A proline, flanked by two asparagines on one side and by a glutamate and an arginine on the other, marked the binding site on HypA, a nickel metallochaperone involved in hydrogenase maturation. The rest of the site comprised a second loop, which carried acidic residues and a histidine, and an isoleucine on a strand. The target came from unclassified Bacillota, and the binder was an antibody Fv. All structures and all effects on binding described here were computed by a predictive model, and none was measured.

Target sequence: MHDTFLFENIKKEVFAICEKIEIKKLTKMNVSVYEDSHVNEETLYHCLKETNNPLIGQWTKVEVEYNNPERLTAIINQVEGESFETSI

Starting design: VH: EVQLVESGGGVVQPGGSLRLSCAASGFDFSKYTMSWIRQAPGKGLEWVSGINDSGDRIYYRDSVKGRFTISRDNSRKTLYLQMNSLRAEDTAVYYCARNAEEYPNFGKFAYWGQGTTVTVSS VL: DIVMTQTPLSLPVTPGEPASISCRSNQDLKYRSGNNYLEWYLQKPGQSPRLLIYKASNRFSGVPDRFSGSGAGTDFTLRISRVEAEDVGVYYCMQALKPPYTFGQGTKVDIK

Predicted structure:
Amino acid sequence: MHDTFLFENIKKEVFAICEKIEIKKLTKMNVSVYEDSHVNEETLYHCLKETNNPLIGQWTKVEVEYNNPERLTAIINQVEGESFETSI
Amino acid sequence: EVQLVESGGGVVQPGGSLRLSCAASGFDFSKYTMSWIRQAPGKGLEWVSGINDSGDRIYYRDSVKGRFTISRDNSRKTLYLQMNSLRAEDTAVYYCARNAEEYPNFGKFAYWGQGTTVTVSS
Amino acid sequence: DIVMTQTPLSLPVTPGEPASISCRSNQDLKYRSGNNYLEWYLQKPGQSPRLLIYKASNRFSGVPDRFSGSGAGTDFTLRISRVEAEDVGVYYCMQALKPPYTFGQGTKVDIK
Repeated sequence: MHDTFLFENIKKEVFAICEKIEIKKLTKMNVSVYEDSHVNEETLYHCLKETNNPLIGQWTKVEVEYNNPERLTAIINQVEGESFETSI
Repeated sequence: EVQLVESGGGVVQPGGSLRLSCAASGFDFSKYTMSWIRQAPGKGLEWVSGINDSGDRIYYRDSVKGRFTISRDNSRKTLYLQMNSLRAEDTAVYYCARNAEEYPNFGKFAYWGQGTTVTVSS
Repeated sequence: DIVMTQTPLSLPVTPGEPASISCRSNQDLKYRSGNNYLEWYLQKPGQSPRLLIYKASNRFSGVPDRFSGSGAGTDFTLRISRVEAEDVGVYYCMQALKPPYTFGQGTKVDIK
């Protein structure tokens, strides 16, 4: 009963936020998960990186807080990144 | 039937050590968060420490950090509390407890053992 | 740490009468979901504690319906609609929102 749904939900939500606000390089994200979660900064970064989405790279900092009492949800507290620049 | 049986309590001098055990049966121990809660004589309940199903998330109350170590052995279905540098204020009955379901959102301490007594006395 | 305060600390009762116990928190226990992370426990004389109520108002399995919980945010109440002799013991509220999980001081319910 692992955090598979939680990883997928975080991934989907972050990518949706990045698309909506037109971020092309995700530089920082902060999420809140439940106290007992197996989600951590390393496992979440790995999960995101495996998608091969160009949003994610060595520039991406993932922060995880264990202050959400609800197991099946995560809260995306912060998303920061670089937007497309107009090309010449 | 869920059963939790604590052991390892005793009388020890200040500065001494004890290791408590909680033997679990009647459920898949490897899927549950476990906790230690204590009760000093004539006093209320006090949560001491918690550990998630794999042991990769561990929490302590501030007064025991650095002195107590919670651990679990899922193959032996046993929860442990290593207590070092014991003080008089650690004197209490120590209970192990399991949450209500695999999902720890609700019913944090649904099932309790009978407790084991720790006395720290000169 | 979240501080839980119970009143009264001692509650003498006559069997068949109702009883109420108040629990207050110095921090909001209502999460964004709307759930209130407040639990009630009973410790009968000579026994280990037992869970009665979770999420402020939900009875745990096997708990008689004479027990009910109410309240939200920082102010919570446990009610026993008709006290029975077996209900004597110490009642504790506990915040289940975040560690360290913290209990109230306890309310001793006893036959007068």

Numbering is sequential along each chain. Binder residues are marked VH or VL, and unmarked residues belong to the target. In the starting model, CDR-H1 and CDR-H2 faced the loop running from E35 to H38, CDR-L1 covered N68, P69 and E70, and CDR-H3 lay against R71 and L72. This design served as the initial running best.

When VH T33N + VL Y31R was introduced, predicted binding went down. VH T33, in CDR-H1, had hydrogen-bonded to D36 and rested against it, while VL Y31, in CDR-L1, had hydrogen-bonded to N68 and covered N68, P69 and E70. The variant could not be placed reliably on the target. Exchanging a flat ring for a flexible, charged chain may have cost the fit over the proline, although either change could have been responsible.

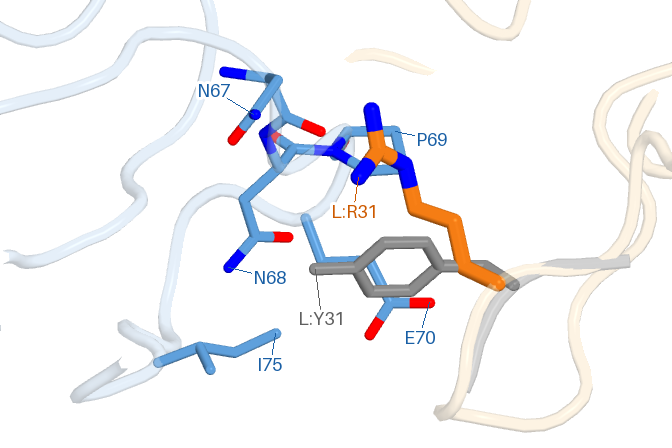
VL Y31R is overlaid on the earlier pose near N68, P69 and E70, with the old side chain in gray, the new one in orange and target residues in blue. The close-ups each come from a single predicted structure, whose polar contacts are dashed; the text goes by what most predictions agree on, which may be fewer bonds.

The predicted affinity of VH R57Y + VL Y31S + VL Y37S sank below that of the running best. VH R57, in CDR-H2, had leaned on Y66, and VL Y37, in CDR-L1, had touched P69 and E70 and hydrogen-bonded to the latter. No dependable binding mode emerged. Serine keeps a hydroxyl but has neither the reach nor the surface of tyrosine, so the paired substitutions plausibly left P69 poorly covered.

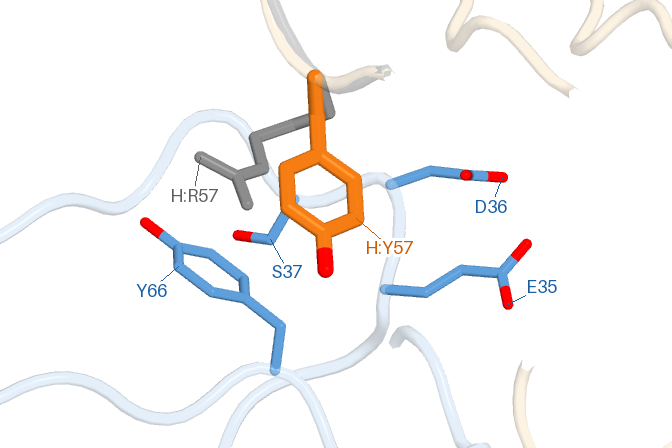
VH R57Y is overlaid on the earlier pose beside E35, D36 and Y66.

With the running best as the baseline, VH D53G + VH D56E + VH R57Y lowered predicted affinity. Both CDR-H2 aspartates had hydrogen-bonded to H38. Glycine removed one carboxylate, glutamate lengthened the other side chain, and tyrosine withdrew a positive charge near the acidic loop. The orientation of the Fv became uncertain, and these effects could not be separated.

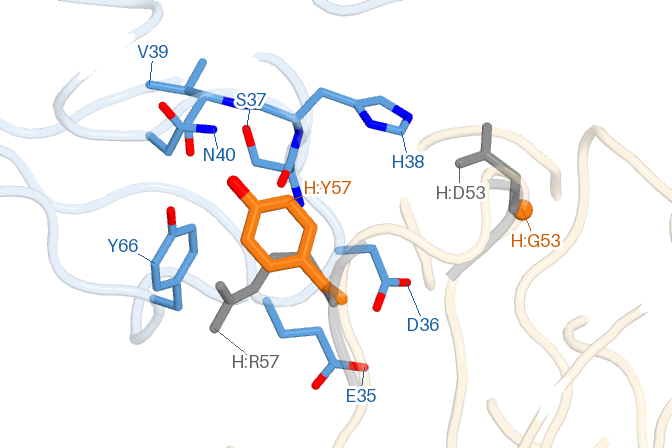
VH R57Y and VH D53G are overlaid on the earlier pose near D36, H38 and Y66.

For VL P99L, computed affinity improved greatly. The CDR-L3 proline had only grazed E35, whereas leucine packed against it. VH K108, already in a salt bridge with E35, also gained a hydrogen bond to Y34, while VH T33 lost its packing on D36 and VL Y31 its packing on N68. The nonpolar stem of a glutamate can support a hydrophobic neighbour, and leucine probably reached it better, though removing proline may also have relaxed the loop. This variant became the running best.

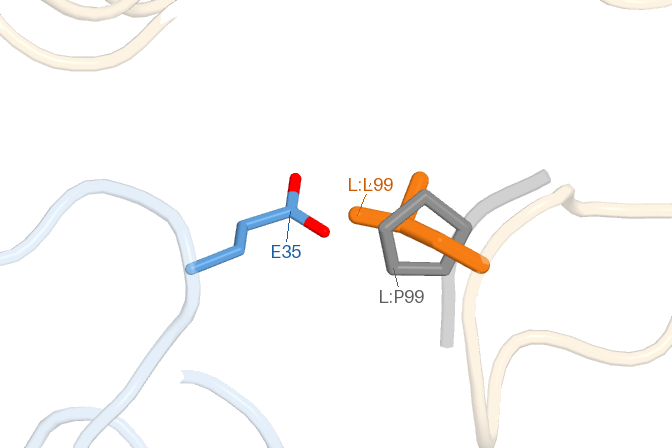
VL P99L is shown beside E35.

Making VH N52G + VH Y59I + VL Y37I drove predicted binding sharply down. In CDR-H2, VH N52 and VH Y59 had hydrogen-bonded to the backbone of D36 and E35, respectively, and lain against those residues. Neither new side chain could supply such a bond, nor could isoleucine reproduce the bond from VL Y37 to E70. The model found no convincing pose, perhaps because both target loops lost polar partners at once.

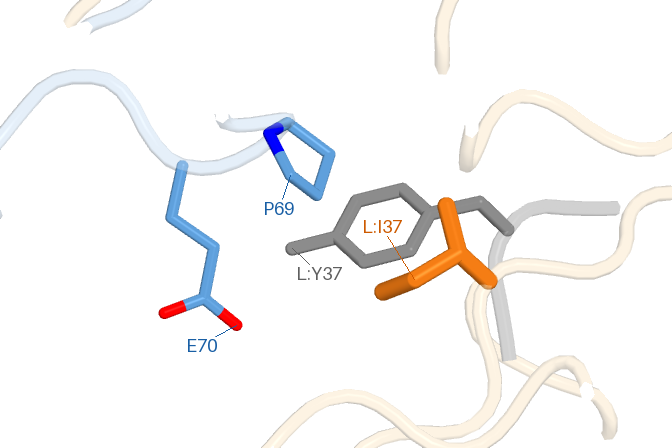
VL Y37I is shown with P69 and E70.

The VH D56S + VH R57Y variant fell far below the running best in predicted affinity. VH D56 had been bonded to H38, and VH R57 by now touched D36 as well as Y66. The resulting complex was too uncertain to read contacts from. Arginine suits an acidic neighbourhood, and a rigid, neutral tyrosine may have fitted it poorly, but that change was never made alone.

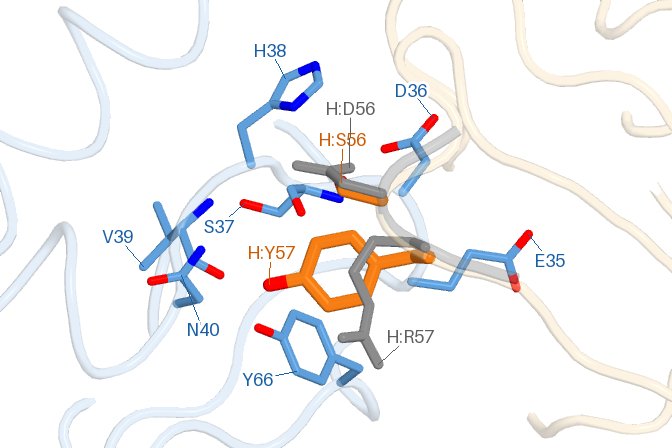
VH R57Y and VH D56S are overlaid on the earlier pose near D36, H38 and Y66.

Relative to the running best, VH D56A kept predicted affinity near baseline. The hydrogen bond to H38 disappeared, and alanine made no lasting contact in its place. That bond thus seemed dispensable, possibly because VH D53 also engaged the histidine. This pointed to VH R57Y as the likelier problem in the preceding variant. The running best was unchanged.

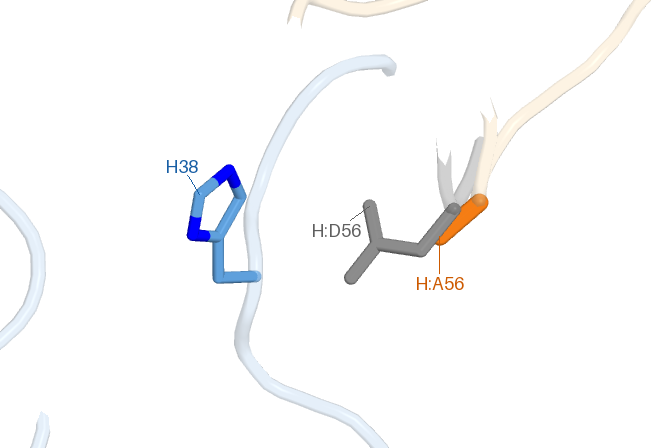
VH D56A is shown near H38.

With VH D56A + VH F106I + VL Y31W, modelled affinity improved. VH A56 stayed clear of the target, and VH position 106, in CDR-H3, made no consistent contact as either residue. Tryptophan gave up the tyrosine's hydrogen bond to N68 but spread across N68, P69, E70 and I75. Its broader ring offered the most evident explanation, although an indirect effect of VH F106I remained possible. All three changes were carried into the new running best.

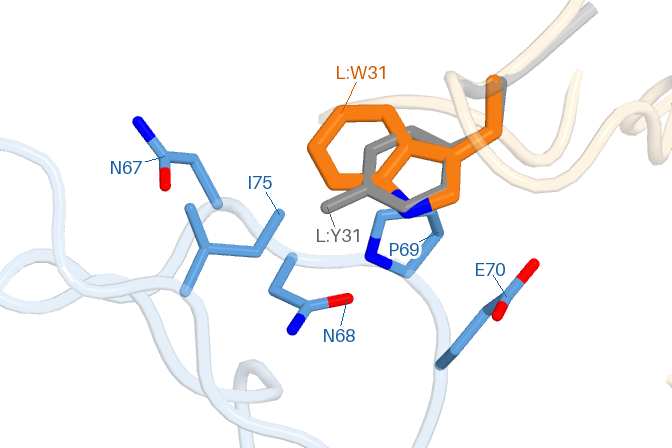
VL Y31W is shown with N68, P69, E70 and I75.

When VH Y59L + VH P104G + VL S33G was made, predicted binding dropped steeply. VH L59 still lay against E35 but could not bond to its backbone, and VL G33, in CDR-L1, lost the serine's hydrogen bond to E70. VH position 104 only brushed R71 before and after. The salt bridge from VH K108 to E35 also vanished. VH R57 picked up a bond to the E35 backbone and VH T33 settled against D36, apparently without compensating. The glycines may additionally have loosened their loops.

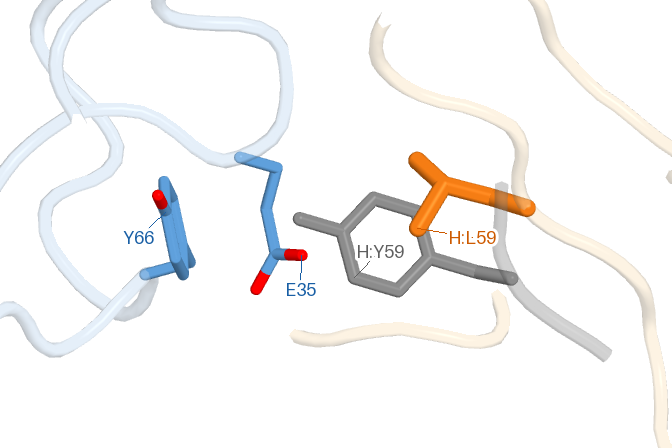
VH Y59L is shown with E35 and Y66.

The expected affinity of VH D53P + VL W31R sank well below that of the running best. VH D53 had both touched and hydrogen-bonded to H38, and VL W31 had spanned the patch from N68 to I75. Proline offers no side-chain hydrogen bond and constrains the backbone, while arginine lacks the breadth of an indole. No credible pose remained, and either substitution might have accounted for this.

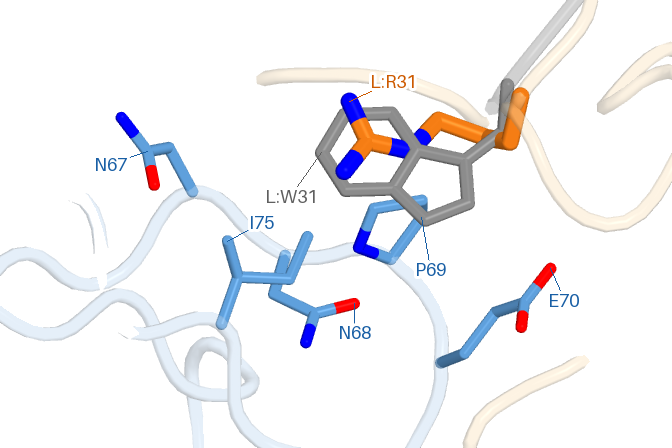
VL W31R is overlaid on the earlier pose near N68, P69, E70 and I75.

Against the same baseline, VL W31R alone lowered predicted affinity severely. The tryptophan's contacts with N68, P69, E70 and I75 gave way to an unresolved binding mode, so this change was sufficient for a large loss. Although the nearby E70 might seem to invite a positive charge, the position appeared to need a ring to cover the proline.

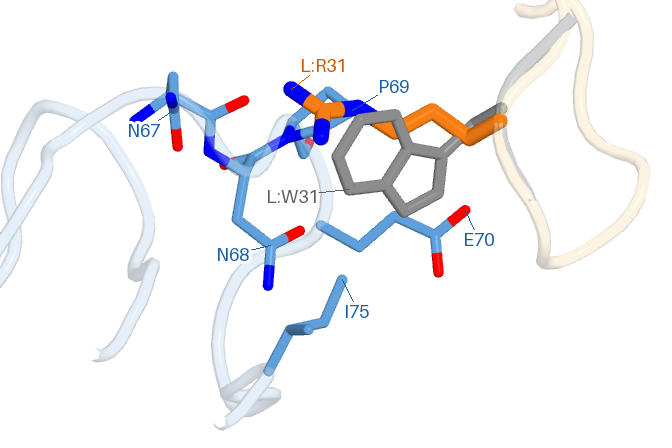
The single change VL W31R is overlaid on the earlier pose beside P69, E70 and I75.

For VL W31Y, computed affinity worsened. Tyrosine restored the hydrogen bond to N68 and still covered N68, P69 and E70, but it did not reach I75. This reversion isolated the benefit of tryptophan and suggested that wider nonpolar coverage was worth more here than the hydrogen bond.

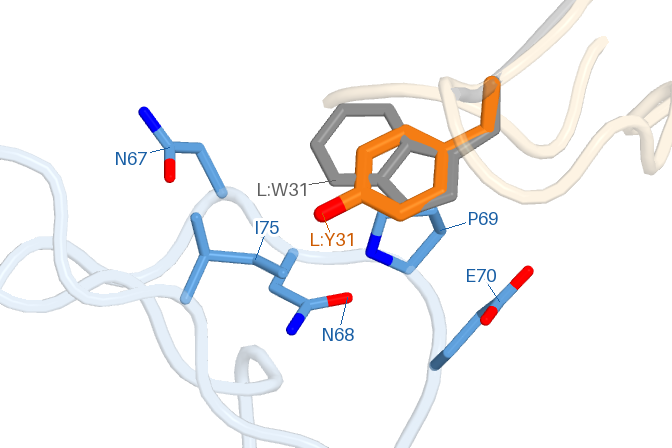
VL W31Y is shown with N68, P69, E70 and I75.

Introducing VH K108R + VL S33K + VL Y37H sent predicted binding far down. VH K108, in CDR-H3, had engaged Y34 and E35, while VL S33 and VL Y37 had hydrogen-bonded to E70. The model could not settle on a placement for the variant. Basic residues look complementary to these glutamates, but lysine is much longer than serine and arginine has a bulkier tip than lysine, so crowding may have outweighed any attraction.

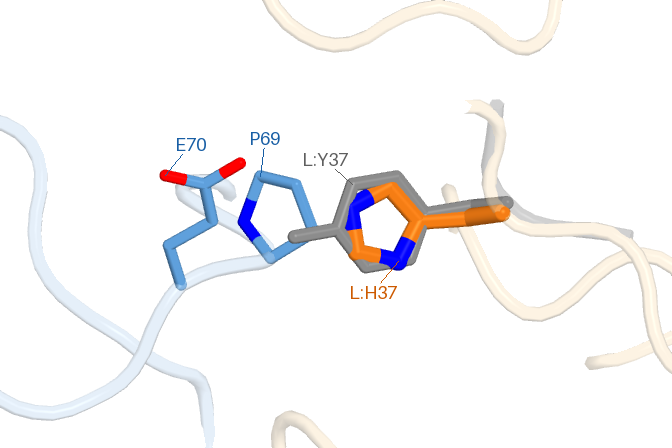
VL Y37H is overlaid on the earlier pose beside P69 and E70.

The VH R57S + VL L99I variant ended far beneath the running best in predicted affinity. Serine lost the arginine's packing against D36 and Y66 and only skimmed E35 and S37. Isoleucine maintained contact with E35, and VH N105 gained a hydrogen bond to the R71 backbone. The contacts implicated the shortening of VH R57, although the different branching of isoleucine could also have contributed.

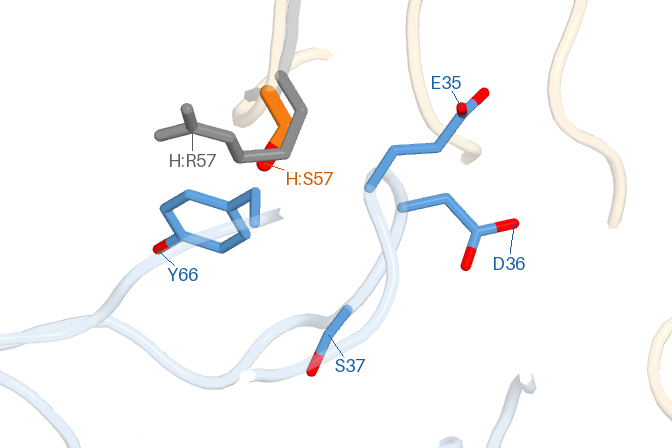
VH R57S is shown with E35, D36, S37 and Y66.

Compared with the running best, VH D53N + VL W31M reduced predicted affinity substantially. Asparagine removed the charge from the side chain bonded to H38, and methionine replaced the ring over P69 and I75 with a narrow, flexible chain. The pose was again indeterminate. Hydrophobicity alone may have been insufficient at VL position 31, but the accompanying change left this open.

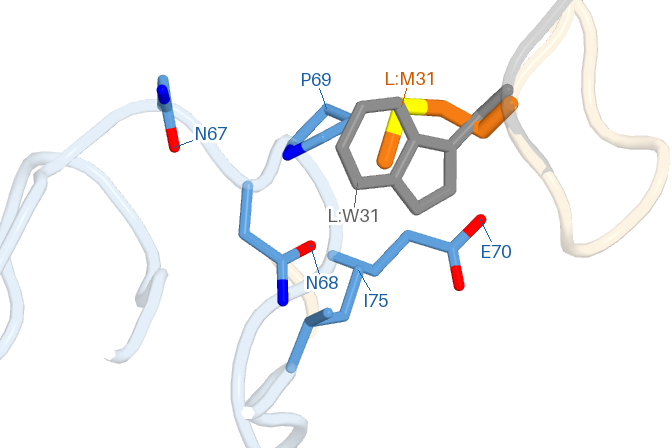
VL W31M is overlaid on the earlier pose near N68, P69, E70 and I75.

With VL Y37L + VL L97V, modelled affinity improved. VL L37 kept contact with P69 but gave up both packing and hydrogen bonding with E70, and VL V97, in CDR-L3, drew back to the edge of P69. Elsewhere, VH Y103 came to rest on Y34 and formed a backbone-to-backbone hydrogen bond with R71, and VH T33 regained its packing on D36, although the salt bridge from VH K108 to E35 was lost. The local contacts did not explain the gain; the smaller side chains may have let the Fv seat differently. Both changes entered the running best.

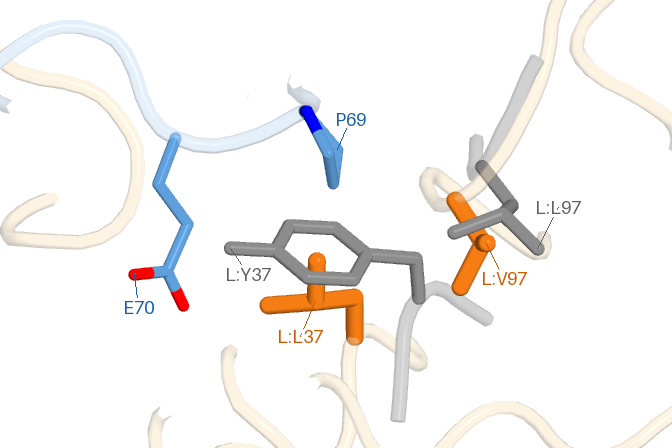
VL Y37L and VL L97V are shown with P69 and E70.

When VH A100V + VL N35D was introduced, predicted binding fell heavily. VH A100, in CDR-H3, had lain at the fringe of R71, and VL N35, in CDR-L1, had hydrogen-bonded to E70. No trustworthy pose was obtained. Aspartate would replace a hydrogen-bond donor with a negative charge beside the glutamate, making repulsion a likely cause, though valine might also have crowded CDR-H3.

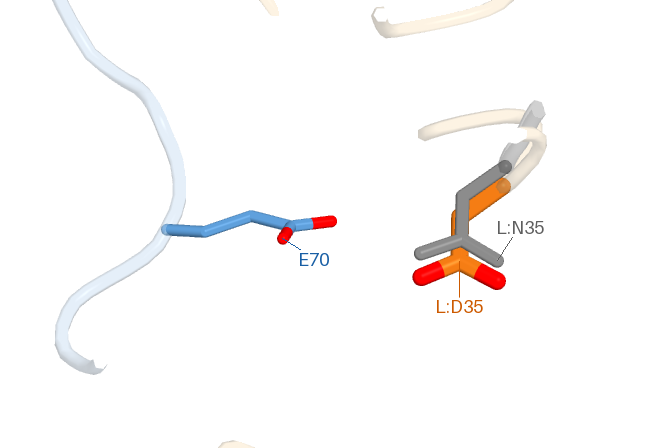
VL N35D is shown beside E70.

The best design overall carried VH D56A + VH F106I + VL Y31W + VL Y37L + VL L97V + VL P99L. Its predicted binding was far better than that of the starting design, and its interface was modelled with moderate confidence.

Final design: VH: EVQLVESGGGVVQPGGSLRLSCAASGFDFSKYTMSWIRQAPGKGLEWVSGINDSGARIYYRDSVKGRFTISRDNSRKTLYLQMNSLRAEDTAVYYCARNAEEYPNIGKFAYWGQGTTVTVSS VL: DIVMTQTPLSLPVTPGEPASISCRSNQDLKWRSGNNLLEWYLQKPGQSPRLLIYKASNRFSGVPDRFSGSGAGTDFTLRISRVEAEDVGVYYCMQAVKLPYTFGQGTKVDIK

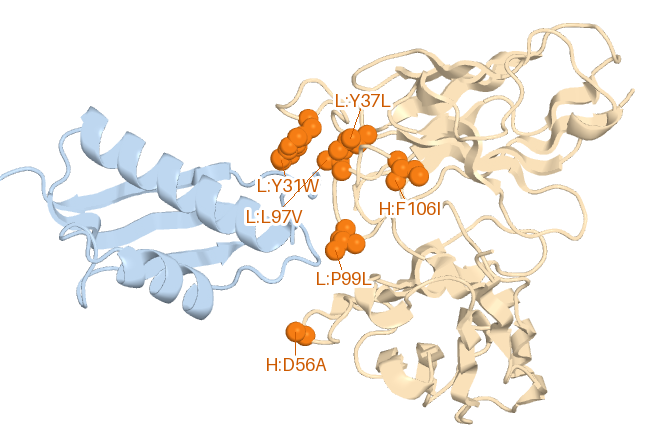
The final complex is shown with the target in pale blue, the binder in pale orange and the side chains that differ from the start as orange spheres.

Taken together, the predictions favored a broad aromatic ring at VL position 31, covering P69 and reaching I75, and a leucine at VL position 99 against E35. These preferences had the support of single changes. Smaller aliphatic residues beside P69 were favored as the pair VL L37 and VL V97, whereas serine, isoleucine and histidine at VL position 37 appeared only in unfavorable combinations.

The evidence for the remaining positions came from combined changes or retained contacts and was less direct. It favored neutral hydrogen-bond donors for E70 at VL S33 and VL N35, backbone-binding side chains at VH N52 and VH Y59, an aspartate for H38 at VH position 53, and a long arginine across D36 and Y66 at VH position 57. VH T33 on D36, VL Y101 on E35, VH Y103 and VH K108 on Y34, and the CDR-H3 backbone on R71 completed the core of the interface, while the carboxylate at VH position 56 was dispensable. The predictions argued most clearly against arginine at VL position 31 and, more tentatively, against an acid facing E70, the replacement of VH R57, and the removal of side chains that hold the backbone of the acidic loop.